Side-chain replacements in a nanobody against an ATP-cone domain-containing protein

The target is an ATP-cone domain-containing protein from the Microgenomates group.

Target sequence: MEIQVRKRDGNLEPWSYDKLVAAIGKAGIPVQEAEEIASSVQSWAQQSAVDGNIDSTQIRDKVIEALKSQFPSESRNFETYKKE

Starting nanobody, numbered sequentially: QVQLVESGGGLVQAGGSLRLSCAASGFTGPIQLMGWYRQAPGKQRELVAAIFSNGDTEYADFVEGRFTISRGNAKNTVYLQMNSLSVEDTAVYYCATYATDSSGRPKRYWGQGTQVTVSS

Structure prediction before any mutation:
Amino acid sequence: MEIQVRKRDGNLEPWSYDKLVAAIGKAGIPVQEAEEIASSVQSWAQQSAVDGNIDSTQIRDKVIEALKSQFPSESRNFETYKKE
Amino acid sequence: QVQLVESGGGLVQAGGSLRLSCAASGFTGPIQLMGWYRQAPGKQRELVAAIFSNGDTEYADFVEGRFTISRGNAKNTVYLQMNSLSVEDTAVYYCATYATDSSGRPKRYWGQGTQVTVSS
Repeated sequence: MEIQVRKRDGNLEPWSYDKLVAAIGKAGIPVQEAEEIASSVQSWAQQSAVDGNIDSTQIRDKVIEALKSQFPSESRNFETYKKE
Repeated sequence: QVQLVESGGGLVQAGGSLRLSCAASGFTGPIQLMGWYRQAPGKQRELVAAIFSNGDTEYADFVEGRFTISRGNAKNTVYLQMNSLSVEDTAVYYCATYATDSSGRPKRYWGQGTQVTVSS
């Protein structure tokens, strides 16, 4: 199933695994861990999308949730990034 | 066969500049992302900069303002312009991209790396 991401301005963009990996990596997460988190978030998004759509804020919140147990400092860094 | 070839690394004084290049070949489909990662001794590989097929860029927090990633005109080439270098930028820099493997699954591909050494 192809997922569309609903941005805050209402525009849709296609789901991009590699964009998510890069966004997590900005916070200082090593690339292997960023890929594992992105894969977990992608699986969640596929089950949670409504009519193939998921909000970018939901994705952000899910990433923060996944980071808190393993990367508490980095999760706070990620929380300070501007939302897309 | 997928190949990523880096060049442009070397020794540079603190405050100096380097330009890294990466040429990608052997891809049969569209390349969605090309980017740069680095690995300093004793550390894990971390993002430096990425550029996507639509032109969007991402930079790691430590980079903002000093490095610029750009795409070349031909041959799936990306550049990393590195300015205001400090000794903390010393690392092996790897070119990376995503492409689908033979089984149709997305896979990240790595170059062999180019050493950047910044002296004080």

All structures and effects described here are computational predictions, and none has been confirmed by experiment.

The first variant alters nanobody Q32 in CDR1, which grazes target D18, and K107 in CDR3, which has no stable target contact. Introducing Q32Y/K107Y brings a decline in predicted binding. The complex cannot be modelled with confidence, and the effects of the two tyrosines cannot be separated here.

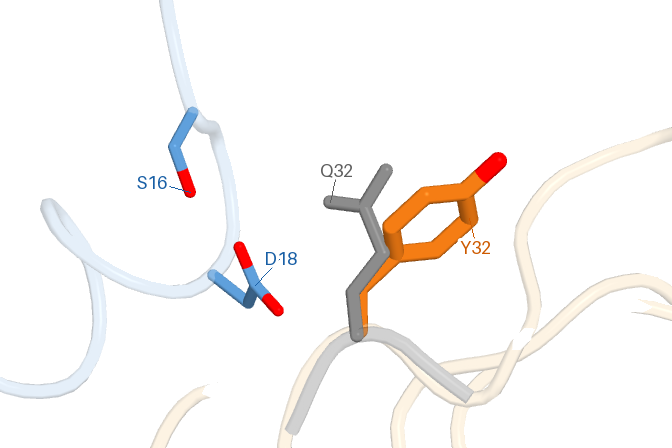
Q32Y overlaid on the earlier pose, with the old side chain gray, the new one orange, and target S16 and D18 blue. Here and below, any dashes link polar atoms that lie close in one sampled model; the text counts only contacts that most of the models share.

G29F adds an aromatic ring at a CDR1 glycine that makes no lasting contact with the target. The replacement compromises predicted affinity. No reliable pose emerges, and the contacts offer no explanation, although the loop may need the flexibility of glycine.

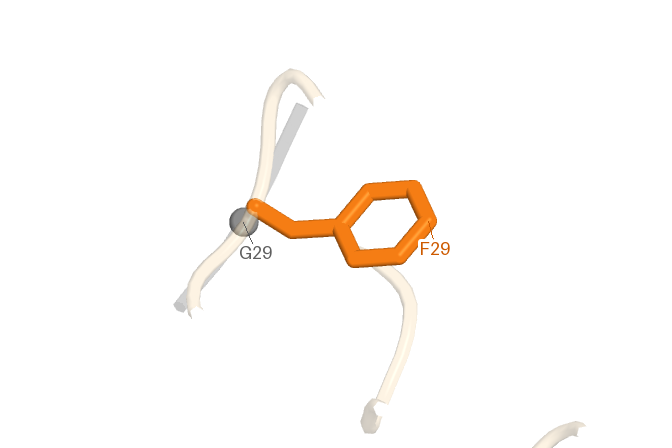
G29F overlaid on the earlier pose, with no target residue near enough to draw.

Nanobody F52 in CDR2 rests against target K19. Introduced into the incumbent, still the starting design, F52R produces a loss in predicted binding. The pose becomes uncertain, plausibly because a nonpolar ring gives way to a positive charge beside a lysine.

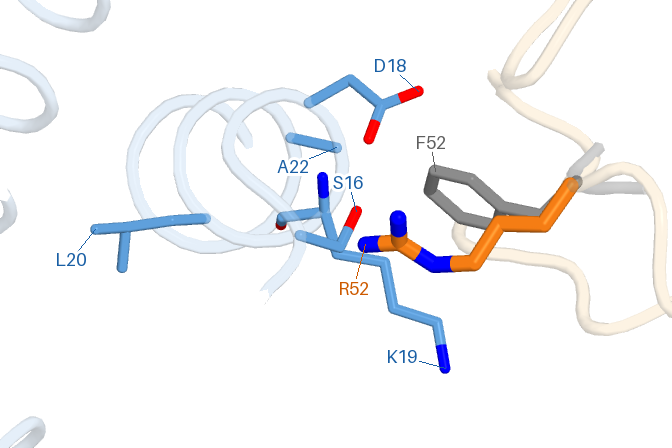
F52R overlaid on the earlier pose, near target D18, K19 and A22.

E58 in CDR2 lies against target K26 and forms a salt bridge with it. In the model, E58L is unfavorable to binding. No dependable placement is found; leucine cannot pair with the lysine's charge, which may account for the loss.

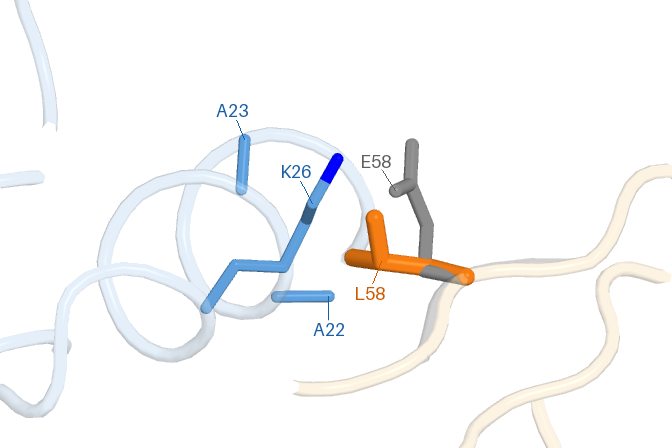
E58L overlaid on the earlier pose, near target A22, A23 and K26.

T100 in CDR3 has no persistent partner on the target. Introducing T100K brings an improvement in predicted binding, and this variant becomes the incumbent. The lysine has no steady partner either, but nanobody D61 now packs against target K26 in place of nanobody E58, which keeps its salt bridge. The benefit therefore appears indirect.

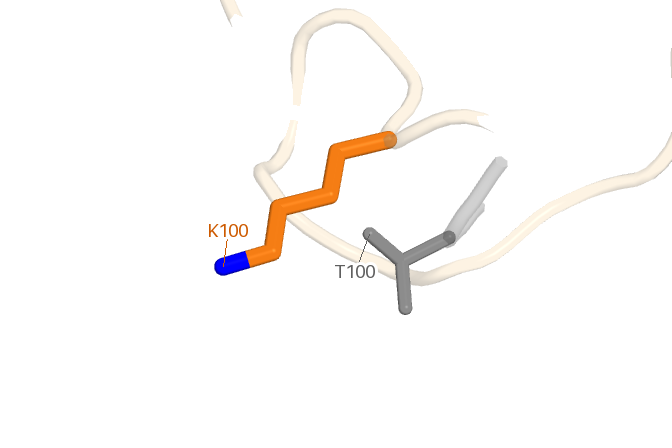
T100K, with no target residue near enough to draw.

In the new incumbent, R108 in CDR3 forms salt bridges with target D18 and E35. The R108I replacement compromises predicted affinity. The binding mode is unresolved, and a short, branched side chain probably cannot reach these acidic residues.

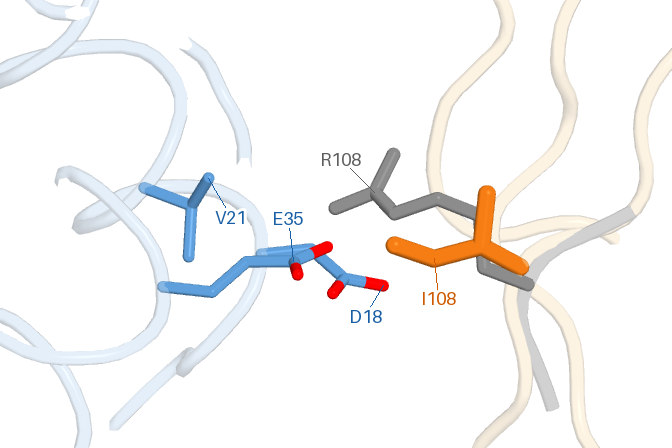
R108I overlaid on the earlier pose, near target D18, V21 and E35.

R108N exchanges the same bridging arginine for a small amide. Introduced into the incumbent, it produces a large loss in predicted binding. Again there is no trustworthy pose, suggesting that polarity alone does not compensate for lost reach and charge.

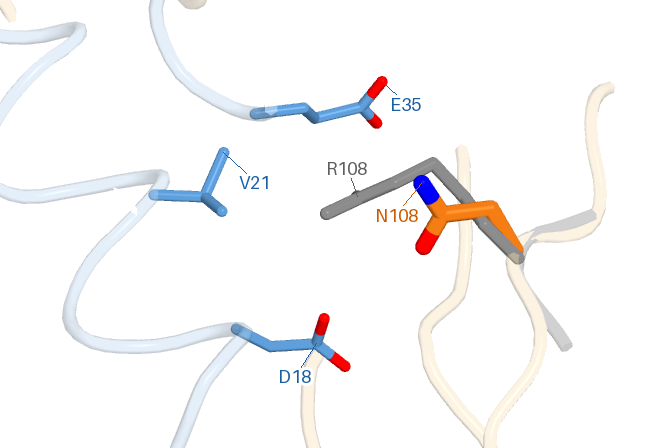
R108N overlaid on the earlier pose, near target D18, V21 and E35.

E58D shortens the nanobody glutamate that pairs with target K26 by one methylene group. The replacement is predicted to be highly unfavorable to binding. The new contacts are uncertain, but because the charge is retained, side-chain length seems to matter here.

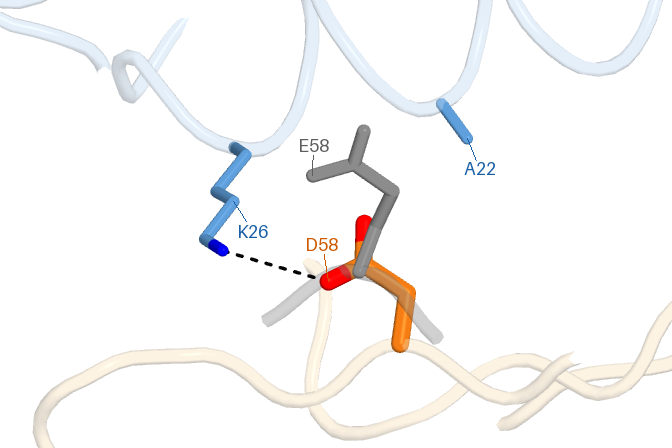
E58D, with target A22 and K26.

E58T substitutes a neutral, branched residue for that same partner of target K26. Introducing it brings a steep decline in predicted binding. No convincing pose results, consistent with a need for both the length and the charge of glutamate.

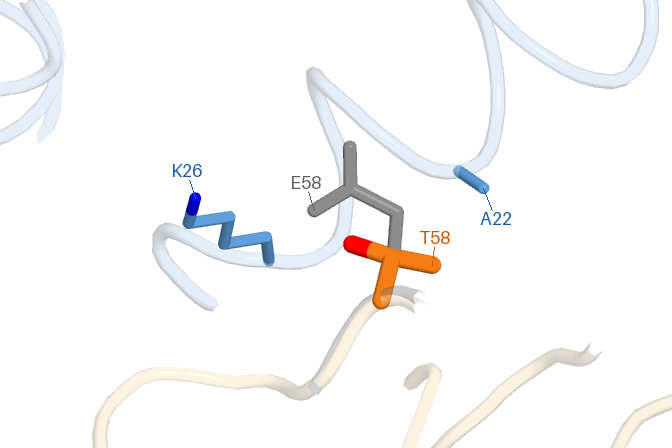
E58T overlaid on the earlier pose, near target A22 and K26.

K107Y is now made alone, at the CDR3 lysine that lacks a stable target contact. The replacement severely compromises predicted affinity. The complex is poorly defined, and direct contacts do not explain why. In this background, the tyrosine is harmful even without Q32Y.

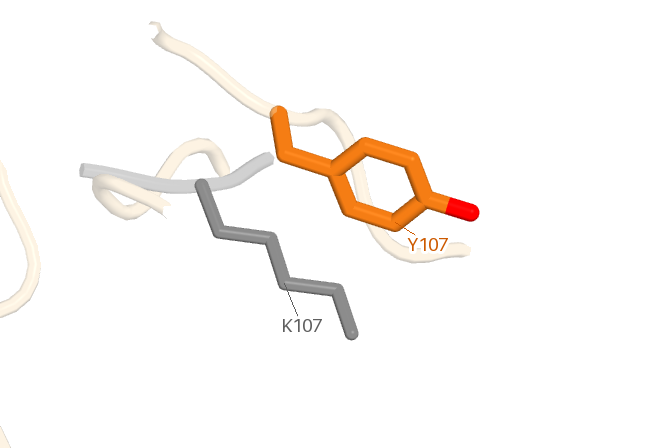
K107Y, with no target residue near enough to draw.

A50V/F52N alters two CDR2 residues: A50, which brushes target A22, and F52, which leans on target K19. Introduced into the incumbent, the pair produces a large loss in predicted binding. The nanobody cannot be placed reliably. Crowding by valine, removal of the ring, or both could be responsible.

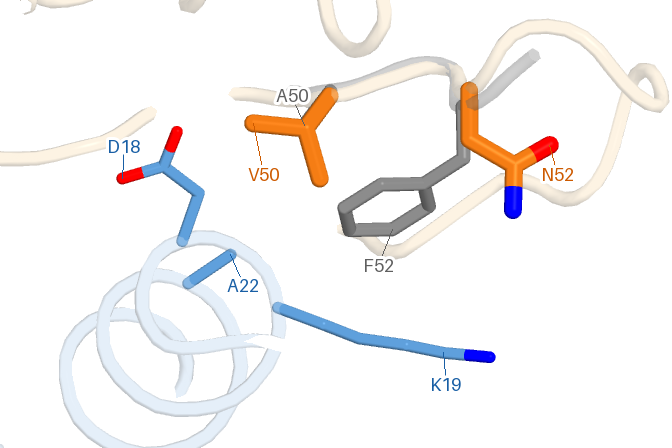
A50V/F52N overlaid on the earlier pose, near target D18, K19 and A22.

D56 in CDR2 forms a salt bridge with target K19. Placed in the incumbent, D56R is computed to be strongly unfavorable to binding. The pose is uncertain, and the likely cause is that charge reversal turns attraction to the lysine into repulsion.

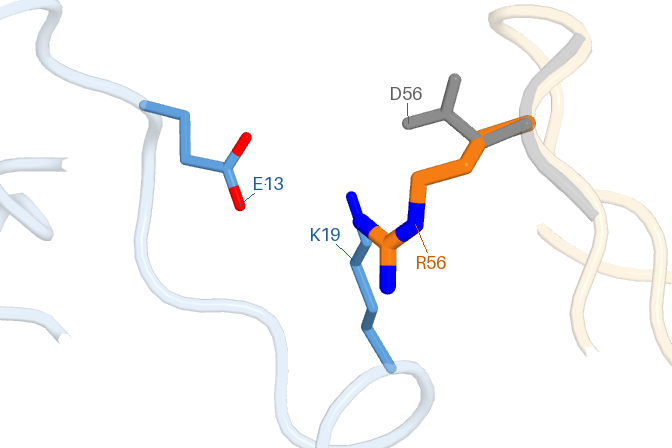
D56R overlaid on the earlier pose, near target E13 and K19.

F52L trades the nanobody ring lying against target K19 for a smaller aliphatic group. Introducing it brings a sharp decline in predicted binding. The model settles on no clear arrangement, which suggests that hydrophobicity is insufficient without the broad, flat face of phenylalanine.

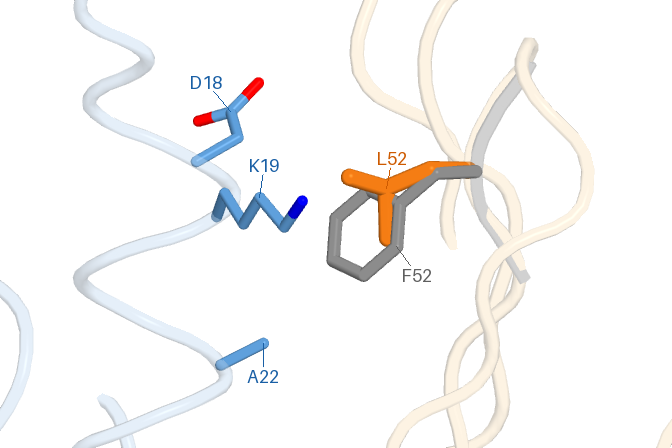
F52L overlaid on the earlier pose, near target D18, K19 and A22.

N54 in CDR2 makes only glancing contact with target K19. The N54D replacement boosts predicted affinity and joins T100K in the incumbent. The aspartate forms a salt bridge with target K19, and nanobody D61 gains one with target K26. Adding negative charge with little change in shape probably suits this lysine-bearing helix.

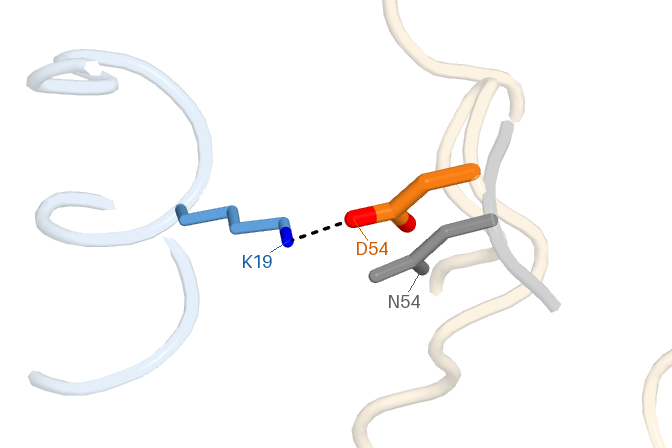
N54D, with target K19.

D54S puts serine in place of the aspartate now paired with target K19. Introduced into the incumbent, it produces a large loss in predicted binding. The serine makes no lasting contact and the pose shifts: nanobody E58 loses its packing on target A22, and nanobody D61 its salt bridge to target K26. The carboxylate thus appears to help position the wider interface.

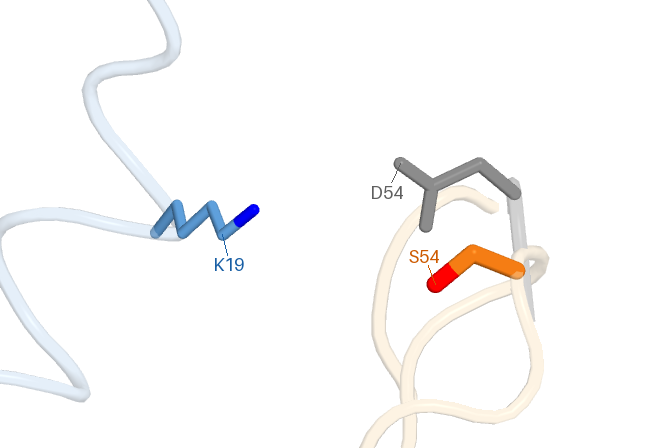
D54S, with target K19.

Q32N shortens the CDR1 glutamine that grazes target D18. In the model, the replacement is essentially inconsequential for binding, and the incumbent keeps glutamine. Asparagine touches target D18 just as lightly, so either amide seems to fit this peripheral site.

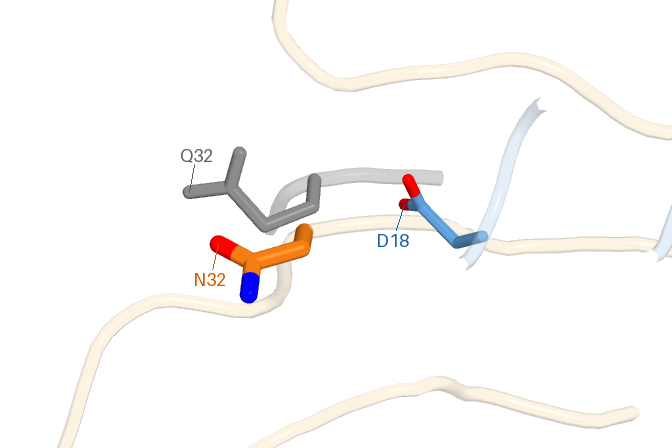
Q32N, with target D18.

P106R/R108Y alters two CDR3 residues: P106, which has no stable target contact, and R108, which in the current incumbent bridges to target E35. Introducing the pair brings an improvement in predicted binding, and both are carried forward. Nanobody R106 finds no steady partner, while Y108 lies against target E35. Tyrosine may offer reach and surface that isoleucine and asparagine lack, and removing proline may alter the loop, but neither replacement can be credited alone.

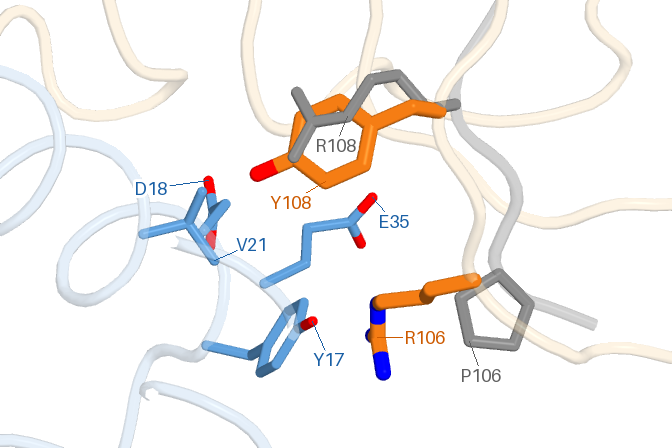
P106R/R108Y, with target Y17, D18, V21 and E35.

Nanobody F52 now rests against target D18, K19 and A22. The F52S replacement greatly compromises predicted affinity. No credible pose remains, presumably because serine is too small to cover this stretch of helix.

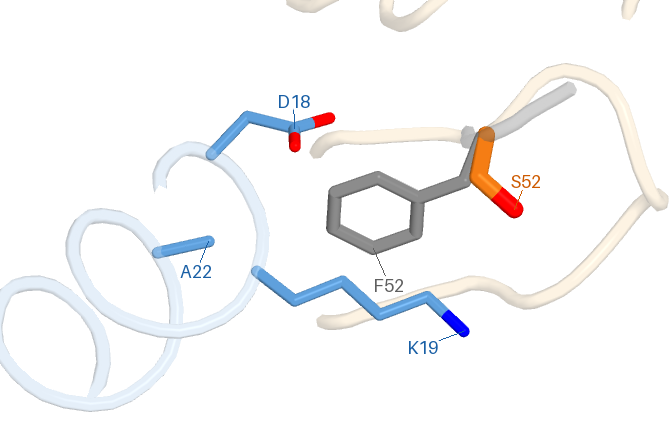
F52S overlaid on the earlier pose, near target D18, K19 and A22.

The best design overall carries N54D/T100K/P106R/R108Y. It is predicted to bind far better than the starting nanobody, and its interface is modelled with confidence.

Final sequence: QVQLVESGGGLVQAGGSLRLSCAASGFTGPIQLMGWYRQAPGKQRELVAAIFSDGDTEYADFVEGRFTISRGNAKNTVYLQMNSLSVEDTAVYYCATYAKDSSGRRKYYWGQGTQVTVSS

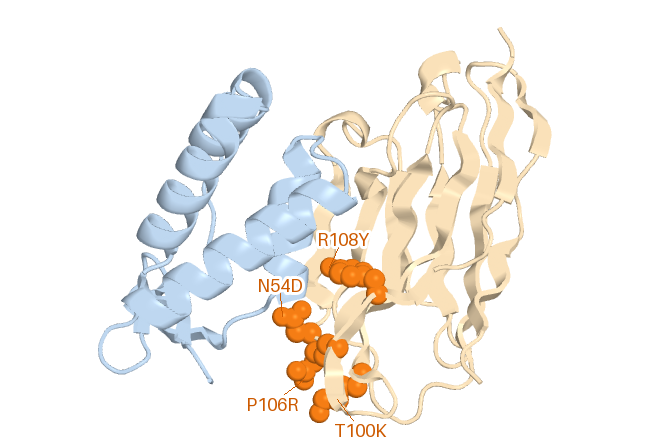
The final complex, with the target pale blue, the nanobody pale orange, and side chains that differ from the start as orange spheres.

The predictions favor a binder that meets the target's lysines with acidic side chains: nanobody D54 and D56 pair with target K19, nanobody D61 with target K26, and nanobody E58 with target K83 while lying against target A22 and K26. Beside these, they favor phenylalanine at binder position 52 to cover target D18, K19 and A22. Position 108 appears to need a large side chain that reaches target E35, with tyrosine, accompanied by binder R106, faring best. Lysine is preferred to threonine at binder position 100 despite having no steady contact.

Other modelled contacts come from positions that were never varied. Nanobody Y37, R45 and W110 surround target V31, with R45 adding a backbone hydrogen bond. Nanobody Q44 meets target P30, nanobody L47 covers target A22 and G25, and nanobody L33 and Y98 lie against target D18.

In the binder, the predictions disfavor positive charge facing target K19, loss of the ring at 52, serine at 54, shorter or neutral residues at 58, and short side chains at 108. They also disfavor G29F and K107Y, so a position without direct target contact is not necessarily free to change.